The target is 2-amino-4-hydroxy-6-hydroxymethyldihydropteridine pyrophosphokinase from a Deltaproteobacteria bacterium.

Target sequence: MRYYLGLGSNLGDSKAYLREALTLIEKQGLGKVIAKSSLYRTEPMGNPNQDWYWNAVVLVESEQGPQEMMKGLLAIEEKLGRKRAQKGKNLPRTIDLDILLADDMIIKGDELIIPHPRMEGRRFVLEPLSELDSNLVHPLLKKTIGELLSELKDSGVVEKVNEKL

Starting binder: MSERERIAEELLEFARRNGFKIVLDDDDDEANAAFLAYVMYRRGFTDPEDRRLLRRFLREFRGISLEEYRREIERAARQ

A model of the two together, with the target as the first chain:
């Protein structure tokens, strides 16, 4: 099964956290990273003087089902210092790992929704995902990632860094 | 067959004829029907019968109008 995963960090050495997350994905048997986007950075909306968010998207080929993938990603987040029960949803995080897509499947489960329920409104997801495959079809919305990106109404700044993850 | 059972079957047929590959992981028929109705709403209506089916679902399972449902979905998306 092929997974598109979203990665984010805005606390500490964010690039190092993103790269360590990829190493742990493979080392812990969750799958093989077969494609990586460039790094992207976004200015924080709530406090313009805080550190930037860093984002990327990766394609992972895996023998794991979506529930096992989710559990593995949560374990990596915990290992890298993210606390699950944080007060306030805008707190800085060492690492944030999300399942964006799992093949062309639509999955609803406890604490697991695929496609990611808010990805089509997030430039920091759609830009790196479009870098990997702008012709990829969102299985629920029946639109390509390129179309979703072109339809964004949010004018937030997401900057592609000339550096691969 | 109850009206609720008919609605749930029609929602499954909507998903099948639109080529959705949907995996449901609980045994709650009402929760499954609610998720299928959500998929229909998010996909949008290309057939007037689909909008009528969603209205039947909302009346029978939720007791709310389509406008109330739209507001509920929009509110949840902002959280």
């Amino acid at each position: 099964m092929r997974y598109y995963l979203g990665l984010g960090s805005n606390l500490g050495d964010s690039k190092a956290y993103l790269r360590e997350a990829l190493t742990l994905i493979e080392k812990q048997g969750l799958g093989k990273v077969i494609a990586k986007s460039s790094l992207y950075r976004t200015e924080p909306m709530g406090n313009p003087n805080q550190d930037w968010y860093w984002n990327a998207v990766v394609l992972v080929e895996s023998e794991q089902g979506p529930q096992e993938m989710m559990k593995g990603l949560l374990a990596i987040e915990e290992k890298l210092g993210r606390k699950r029960a944080q007060k306030g949803k805008n707190l800085p995080r060492t690492i944030d790992l999300d399942i964006l897509l799992a093949d062309d499947m639509i999955i609803k489960g406890d604490e697991l929704i695929i496609p990611h329920p808010r990805m089509e409104g997030r430039r920091f997801v759609l830009e790196p995902l479009s870098e990997l495959d702008s012709n990829l079809v969102h299985p629920l919305l029946k639109k390509t990632i390129g179309e979703l990106l072109s339809e964004l109404k949010d004018s937030g700044v997401v900057e592609k860094v000339n550096e691969k993850l | 067959m109850s009206e609720r059972e008919r609605i749930a079957e029609e929602l499954l047929e909507f998903a099948r004829r639109n080529g959705f590959k949907i995996v449901l992981d609980d045994d709650d028929d009402e929760a499954n029907a609610a998720f299928l109705a959500y998929v229909m709403y998010r996909r949008g209506f290309t057939d007037p019968e689909d909008r009528r089916l969603l209205r039947r679902f909302l009346r029978e399972f939720r007791g709310i109008s389509l406008e109330e449902y739209r507001r509920e979905i929009e509110r949840a998306a902002r959280q």

All structures here are computed, and every change in binding reflects how a model scores the predicted interface, with nothing measured.

## Round 1

What does I22->Y do in the binder's first strand?

Prediction: Affinity is far lower, so the starting design remains the baseline. Binder I22 packs against target I106, but with tyrosine there the model cannot place the binder confidently. A large aromatic ring may not fit this spot.

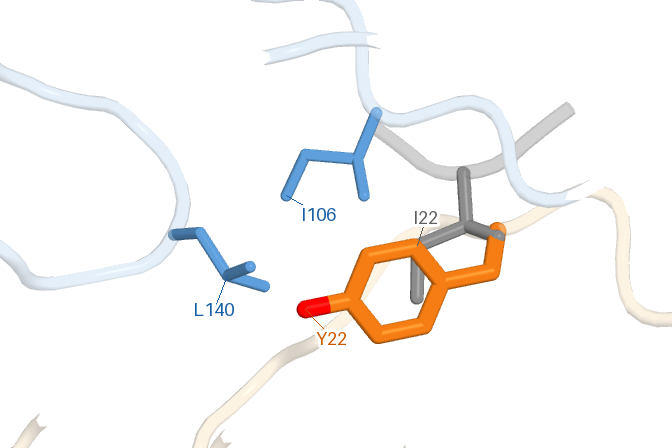
I22->Y near target I106 and L140, with the old side chain gray, the new one orange and target residues blue. Here and below, any dashes link polar atoms that lie close in one sampled model; the text goes by what most predictions agree on, which may be fewer bonds.

## Round 2

How does the binder respond to K21->V, just before that strand?

Prediction: It is less likely to bind, and the baseline stands. Binder K21 forms a salt bridge with target D104 and a backbone hydrogen bond with target I106. The variant has no reliable pose, plausibly because valine cannot pair with the acid.

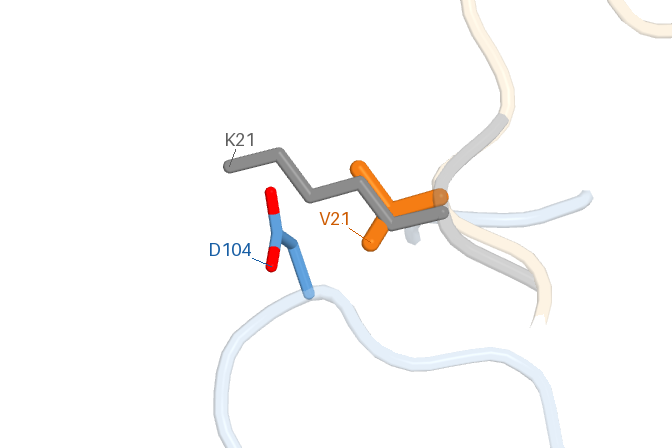
K21->V beside target D104.

## Round 3

What comes of F20->L + E60->V, in a binder loop and the third helix?

Prediction: Affinity is higher, and this pair becomes the baseline. Binder F20 rests against target I106, L140 and K142, whereas leucine keeps only I106. Binder R43 now reaches target L140, though its charge also lies close to the positive K142. Position 60 has no lasting target contact either way. The contacts do not clearly explain the gain, and neither mutation can be credited alone.

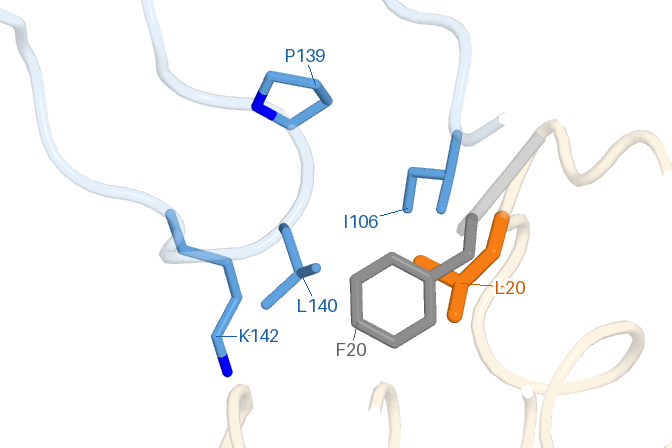
F20->L with target I106, P139, L140 and K142.

## Round 4

How does the binder fare with L20->F + I22->Y + R43->L?

Prediction: A large loss, and all three are dropped. In the baseline, binder L20 and I22 lie against target I106, and R43, in the second helix, against target L140 and K142. The variant cannot be positioned with confidence. Tyrosine at 22 has that effect alone, so this says little about the other mutations.

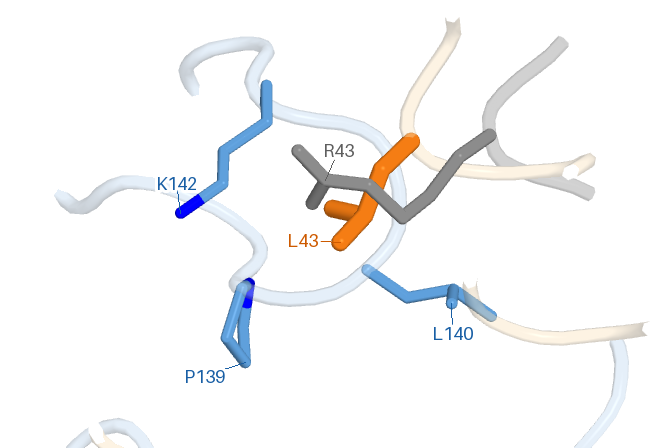
R43->L near target P139, L140 and K142.

## Round 5

What happens with L20->V + I22->E + Y38->F?

Prediction: The variant is far inferior by the score and is set aside. No dependable pose emerges. Both binder side chains that meet target I106 change, one shrinking and one becoming charged, which may spoil a hydrophobic contact. Binder Y38 only grazes target P117, and the cost of removing its hydroxyl is unknown.

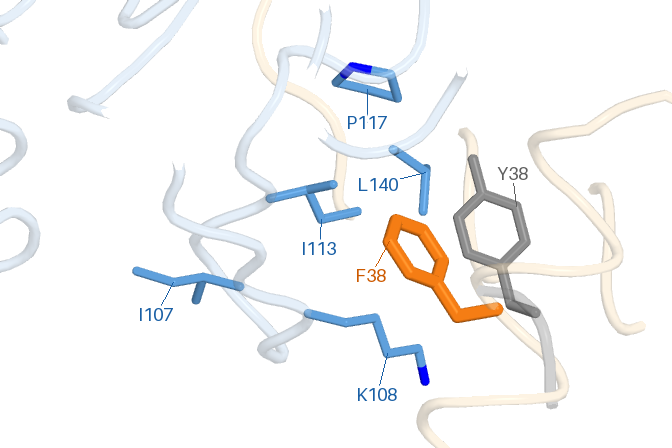
Y38->F among target I107, K108, I113, P117 and L140.

## Round 6

What is the effect of R42->K in the binder's second helix?

Prediction: Affinity is about the same, so arginine stays. Lysine keeps the salt bridge to target E120 and the packing on L140 and L141, suggesting that either long, positive side chain serves. Binder D26 gains a salt bridge to target K108 and touches G109, without evident benefit.

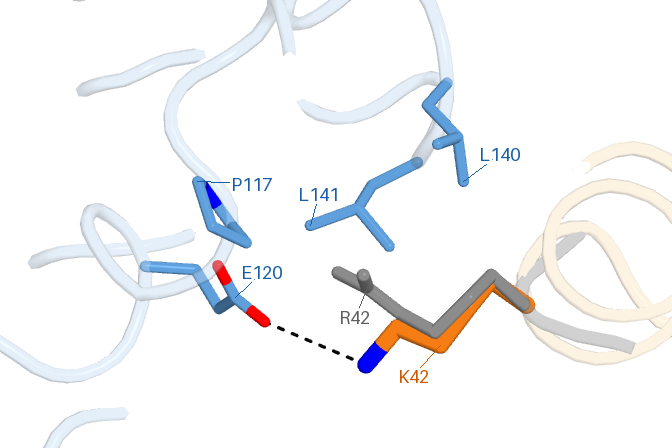
R42->K with target P117, E120, L140 and L141.

## Round 7

And L36->F + R43->I, both in that helix?

Prediction: Together they sharply diminish binding, and the baseline holds. Neither residue at binder position 36 has a steady hold on the target. Isoleucine at 43 keeps target L140 but loses K142, both the packing and the nearby like charge. Binder V23 and D25 pick up target M105 and G109. The lost K142 packing may matter, or phenylalanine may disturb the binder's own fold.

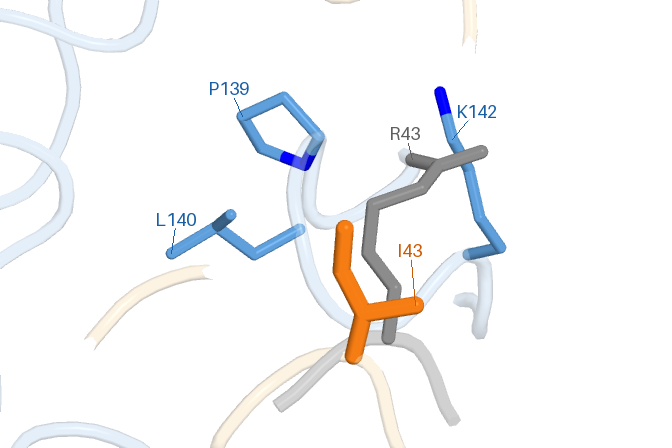
R43->I near target P139, L140 and K142.

## Round 8

What follows from I22->E + L24->A in the binder's strand?

Prediction: Affinity is lower, and neither mutation is kept. Glutamate gives up the contact with target I106, and alanine loses leucine's faint touch on target K108. The binder shifts, separating its L20 from I106 and its K21 from target D104. New contacts, including a hydrogen bond from binder Y38 to target E120, apparently do not compensate. A charge seems ill suited beside hydrophobic I106, although it is not tested alone.

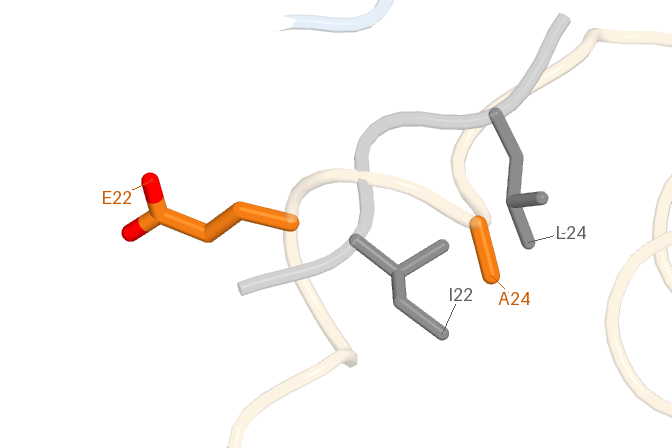
I22->E + L24->A, with the old binder laid onto the new pose.

## Round 9

How does the second helix take F35->K + R42->P?

Prediction: The binder is much less likely to bind, leaving the baseline unchanged. Binder F35 covers target I106, I107 and K108, while R42 pairs with target E120. The model finds no convincing placement without them. Either mutation could be responsible: lysine brings a charge to a largely hydrophobic patch, and proline removes the salt bridge and tends to break helices.

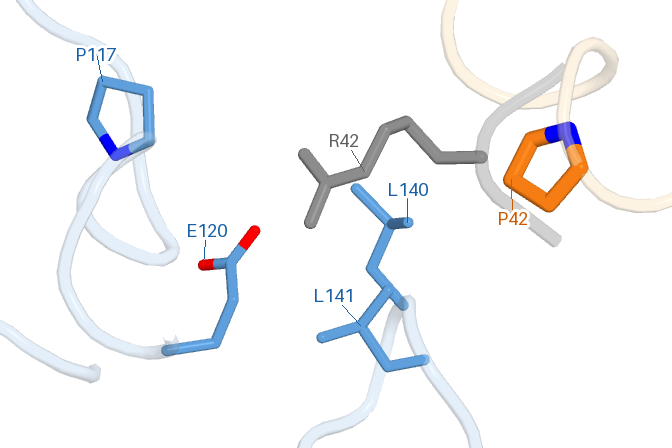
R42->P with target P117, E120, L140 and L141, the variant laid onto the earlier design's pose.

## Round 10

What does the consecutive set K21->I + I22->M + V23->L do?

Prediction: It is inferior by the score and is not carried forward. Binder positions 21 and 22 lose their hold on target D104, M105 and I106. Binder V23 makes backbone hydrogen bonds with target I106 and K108, as paired strands do, whereas L23 only packs against them. The pose moves, and binder R42 parts from target E120. Hydrophobic contact alone seems a poor substitute for strand pairing and salt bridges.

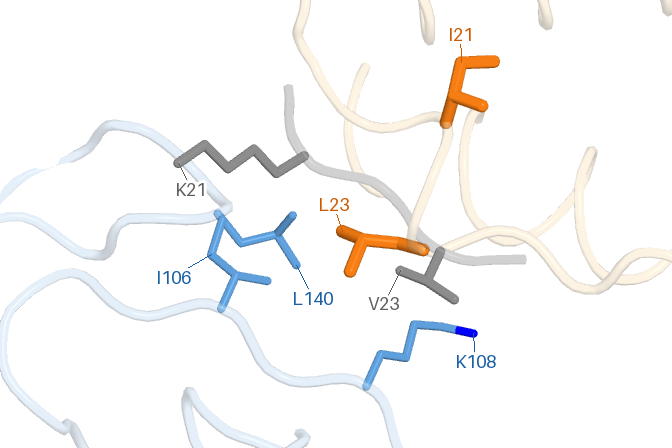
V23->L and K21->I with target I106, K108 and L140, the old binder laid onto the new pose.

## Round 11

What about K21->H + R43->E?

Prediction: A loss, so the baseline stays. Histidine preserves the backbone bond to target I106 but trades the salt bridge with target D104 for a hydrogen bond. Glutamate could in principle pair with target K142, yet it merely brushes that residue and L140. Binder D26 also comes near the like-charged target D110. Any of these could contribute.

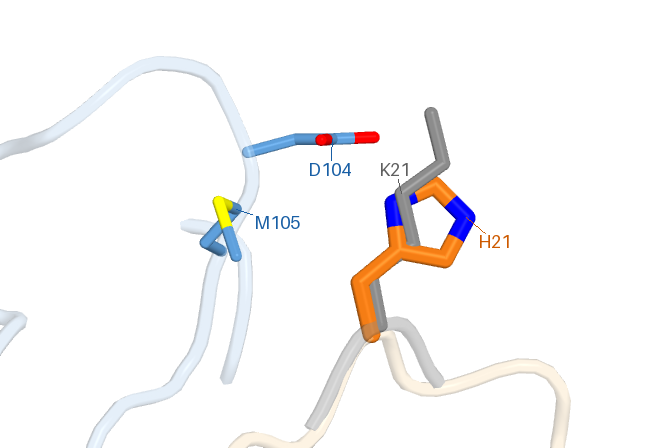
K21->H beside target D104 and M105.

## Round 12

How does the binder do with R43->H alone?

Prediction: Affinity is much higher, and H43 enters the baseline. Histidine still packs on target K142 and adds a hydrogen bond to the backbone of target L140. Being mostly neutral, it also avoids arginine's like-charge pairing with K142. That combination probably matters, since the isoleucine and glutamate variants remove the repulsion too and lose, albeit alongside other mutations. Elsewhere, binder F35 reaches target I113 and D26 forms a salt bridge with target K108.

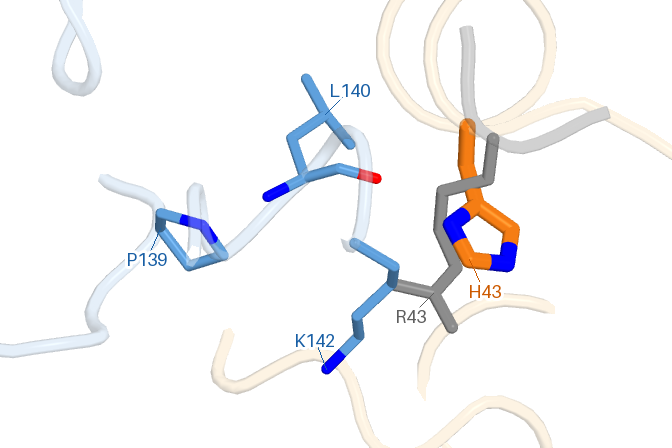
R43->H with target P139, L140 and K142.

## Round 13

What does T46->K do in the loop after the second helix?

Prediction: The score hardly moves, and threonine is retained. Neither side chain engages the target steadily, so the added charge has no obvious partner. Binder D26 gains a contact with target G109, to no apparent effect.

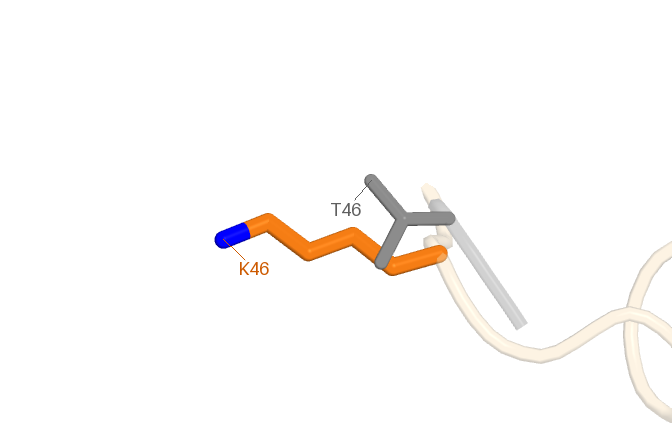
T46->K, with no target residue close enough to be drawn.

## Round 14

What results from I22->V + D25->L + D26->T, in and just after the binder's strand?

Prediction: The set boosts binding, and all three join the baseline. Valine still meets target I106. Leucine keeps position 25's backbone bond to target K108 and adds packing on I107, K108 and G109. Threonine gives up the K108 salt bridge and rests on G109. Binder K21 and V23 lose contact with target M105 and I107, respectively. Leucine's broader hydrophobic coverage is a plausible source of the gain, but no variant isolates it.

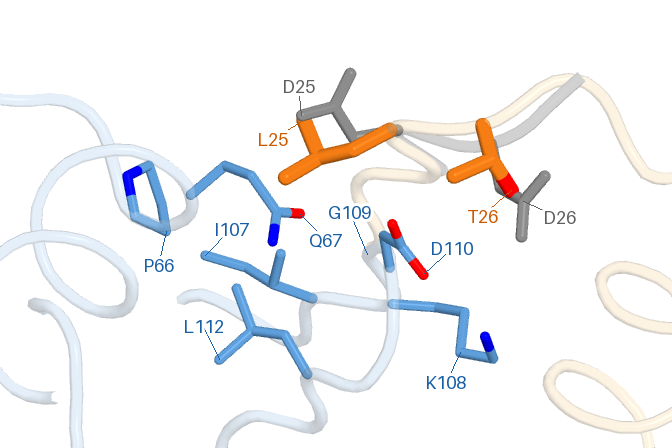
D25->L and D26->T near target I107, K108, G109 and D110.

## Round 15

How does L24->S + F35->I compare?

Prediction: Affinity is far lower, and the baseline is kept. Of the target residues under binder F35 (I106, I107, K108 and I113), isoleucine reaches only K108. Serine, replacing a leucine that scarcely meets the target, touches I107 and hydrogen bonds to the K108 backbone, but binder V23 and L25 lose their own backbone bonds to K108. The ring may help hold the paired strands in place.

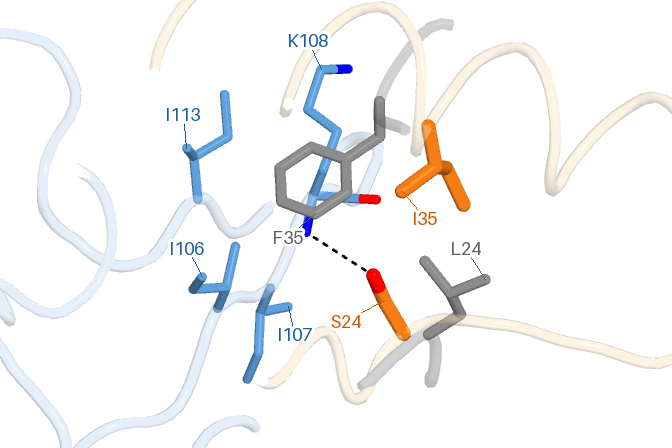
F35->I and L24->S with target I106, I107, K108 and I113.

## Round 16

What changes with L24->F alone?

Prediction: The binder is about as likely to bind, so leucine stays. Phenylalanine turns a glancing touch on target K108 into real packing, but more contact here brings no clear advantage.

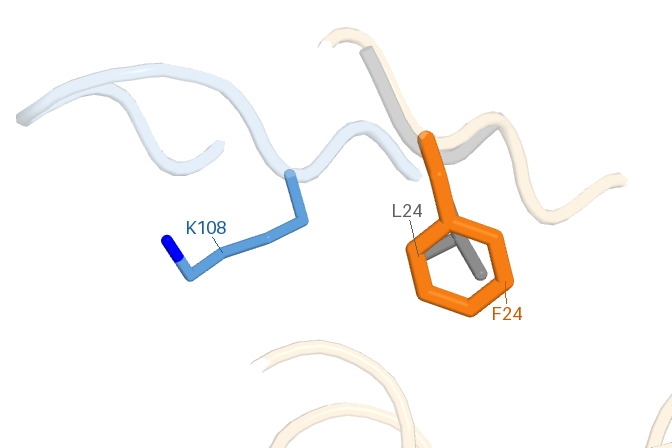
L24->F beside target K108.

## Round 17

What is the outcome of F35->V + H43->V?

Prediction: A large loss, and both are discarded. Binder V35 reaches only target K108, and binder V23 and L25 again lose their backbone bonds to it. The repeat of round 15's pattern points to the missing ring. Binder V43 also packs on target L140 without histidine's hydrogen bond or its K142 contact, so both mutations may share the cost.

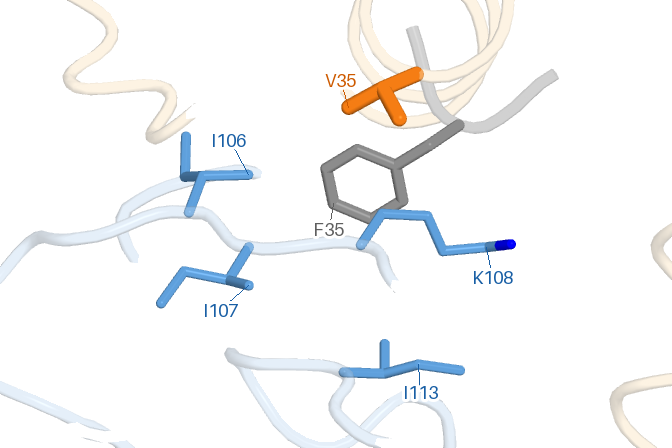
F35->V with target I106, I107, K108 and I113.

## What the predictions favor

The best design is the round 14 baseline, carrying F20->L + I22->V + D25->L + D26->T + R43->H + E60->V. Its interface is modelled confidently, and its predicted affinity is far higher than at the start.

Final binder: MSERERIAEELLEFARRNGLKVVLLTDDDEANAAFLAYVMYRHGFTDPEDRRLLRRFLRVFRGISLEEYRREIERAARQ

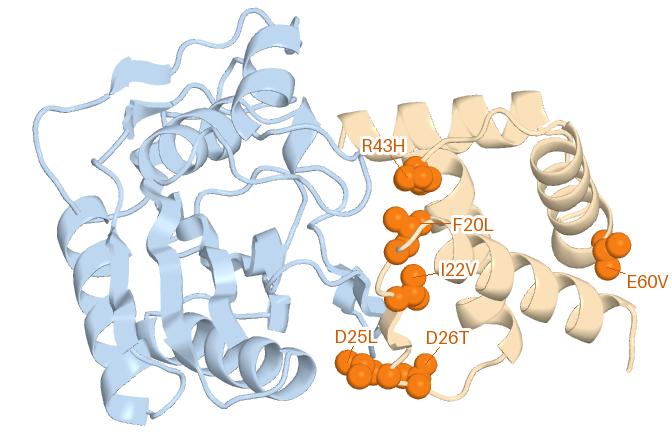
The final complex, with the target pale blue, the binder pale orange and side chains that differ from the start as orange spheres.

The predictions favor a binder strand that pairs with the backbone of target I106 and K108, through binder K21, V23 and L25. Aliphatic side chains suit this stretch: leucine at 20 and valine or isoleucine at 22 against target I106, and leucine at 25 over target I107 to G109. Lysine at 21 supplies the partner for target D104.

From the binder's second helix, the model favors phenylalanine at 35 across target I106, I107, K108 and I113, with V39 against target L140. Position 42 takes arginine or lysine for target E120. The clearest single predicted gain is histidine at 43, which bonds to the target L140 backbone and packs on K142.

The predictions argue against tyrosine at binder position 22 and valine at 21. With less certainty, because these come with other mutations, they also disfavor glutamate at 22, smaller or charged residues at 35, proline at 42, and aliphatic or acidic residues at 43.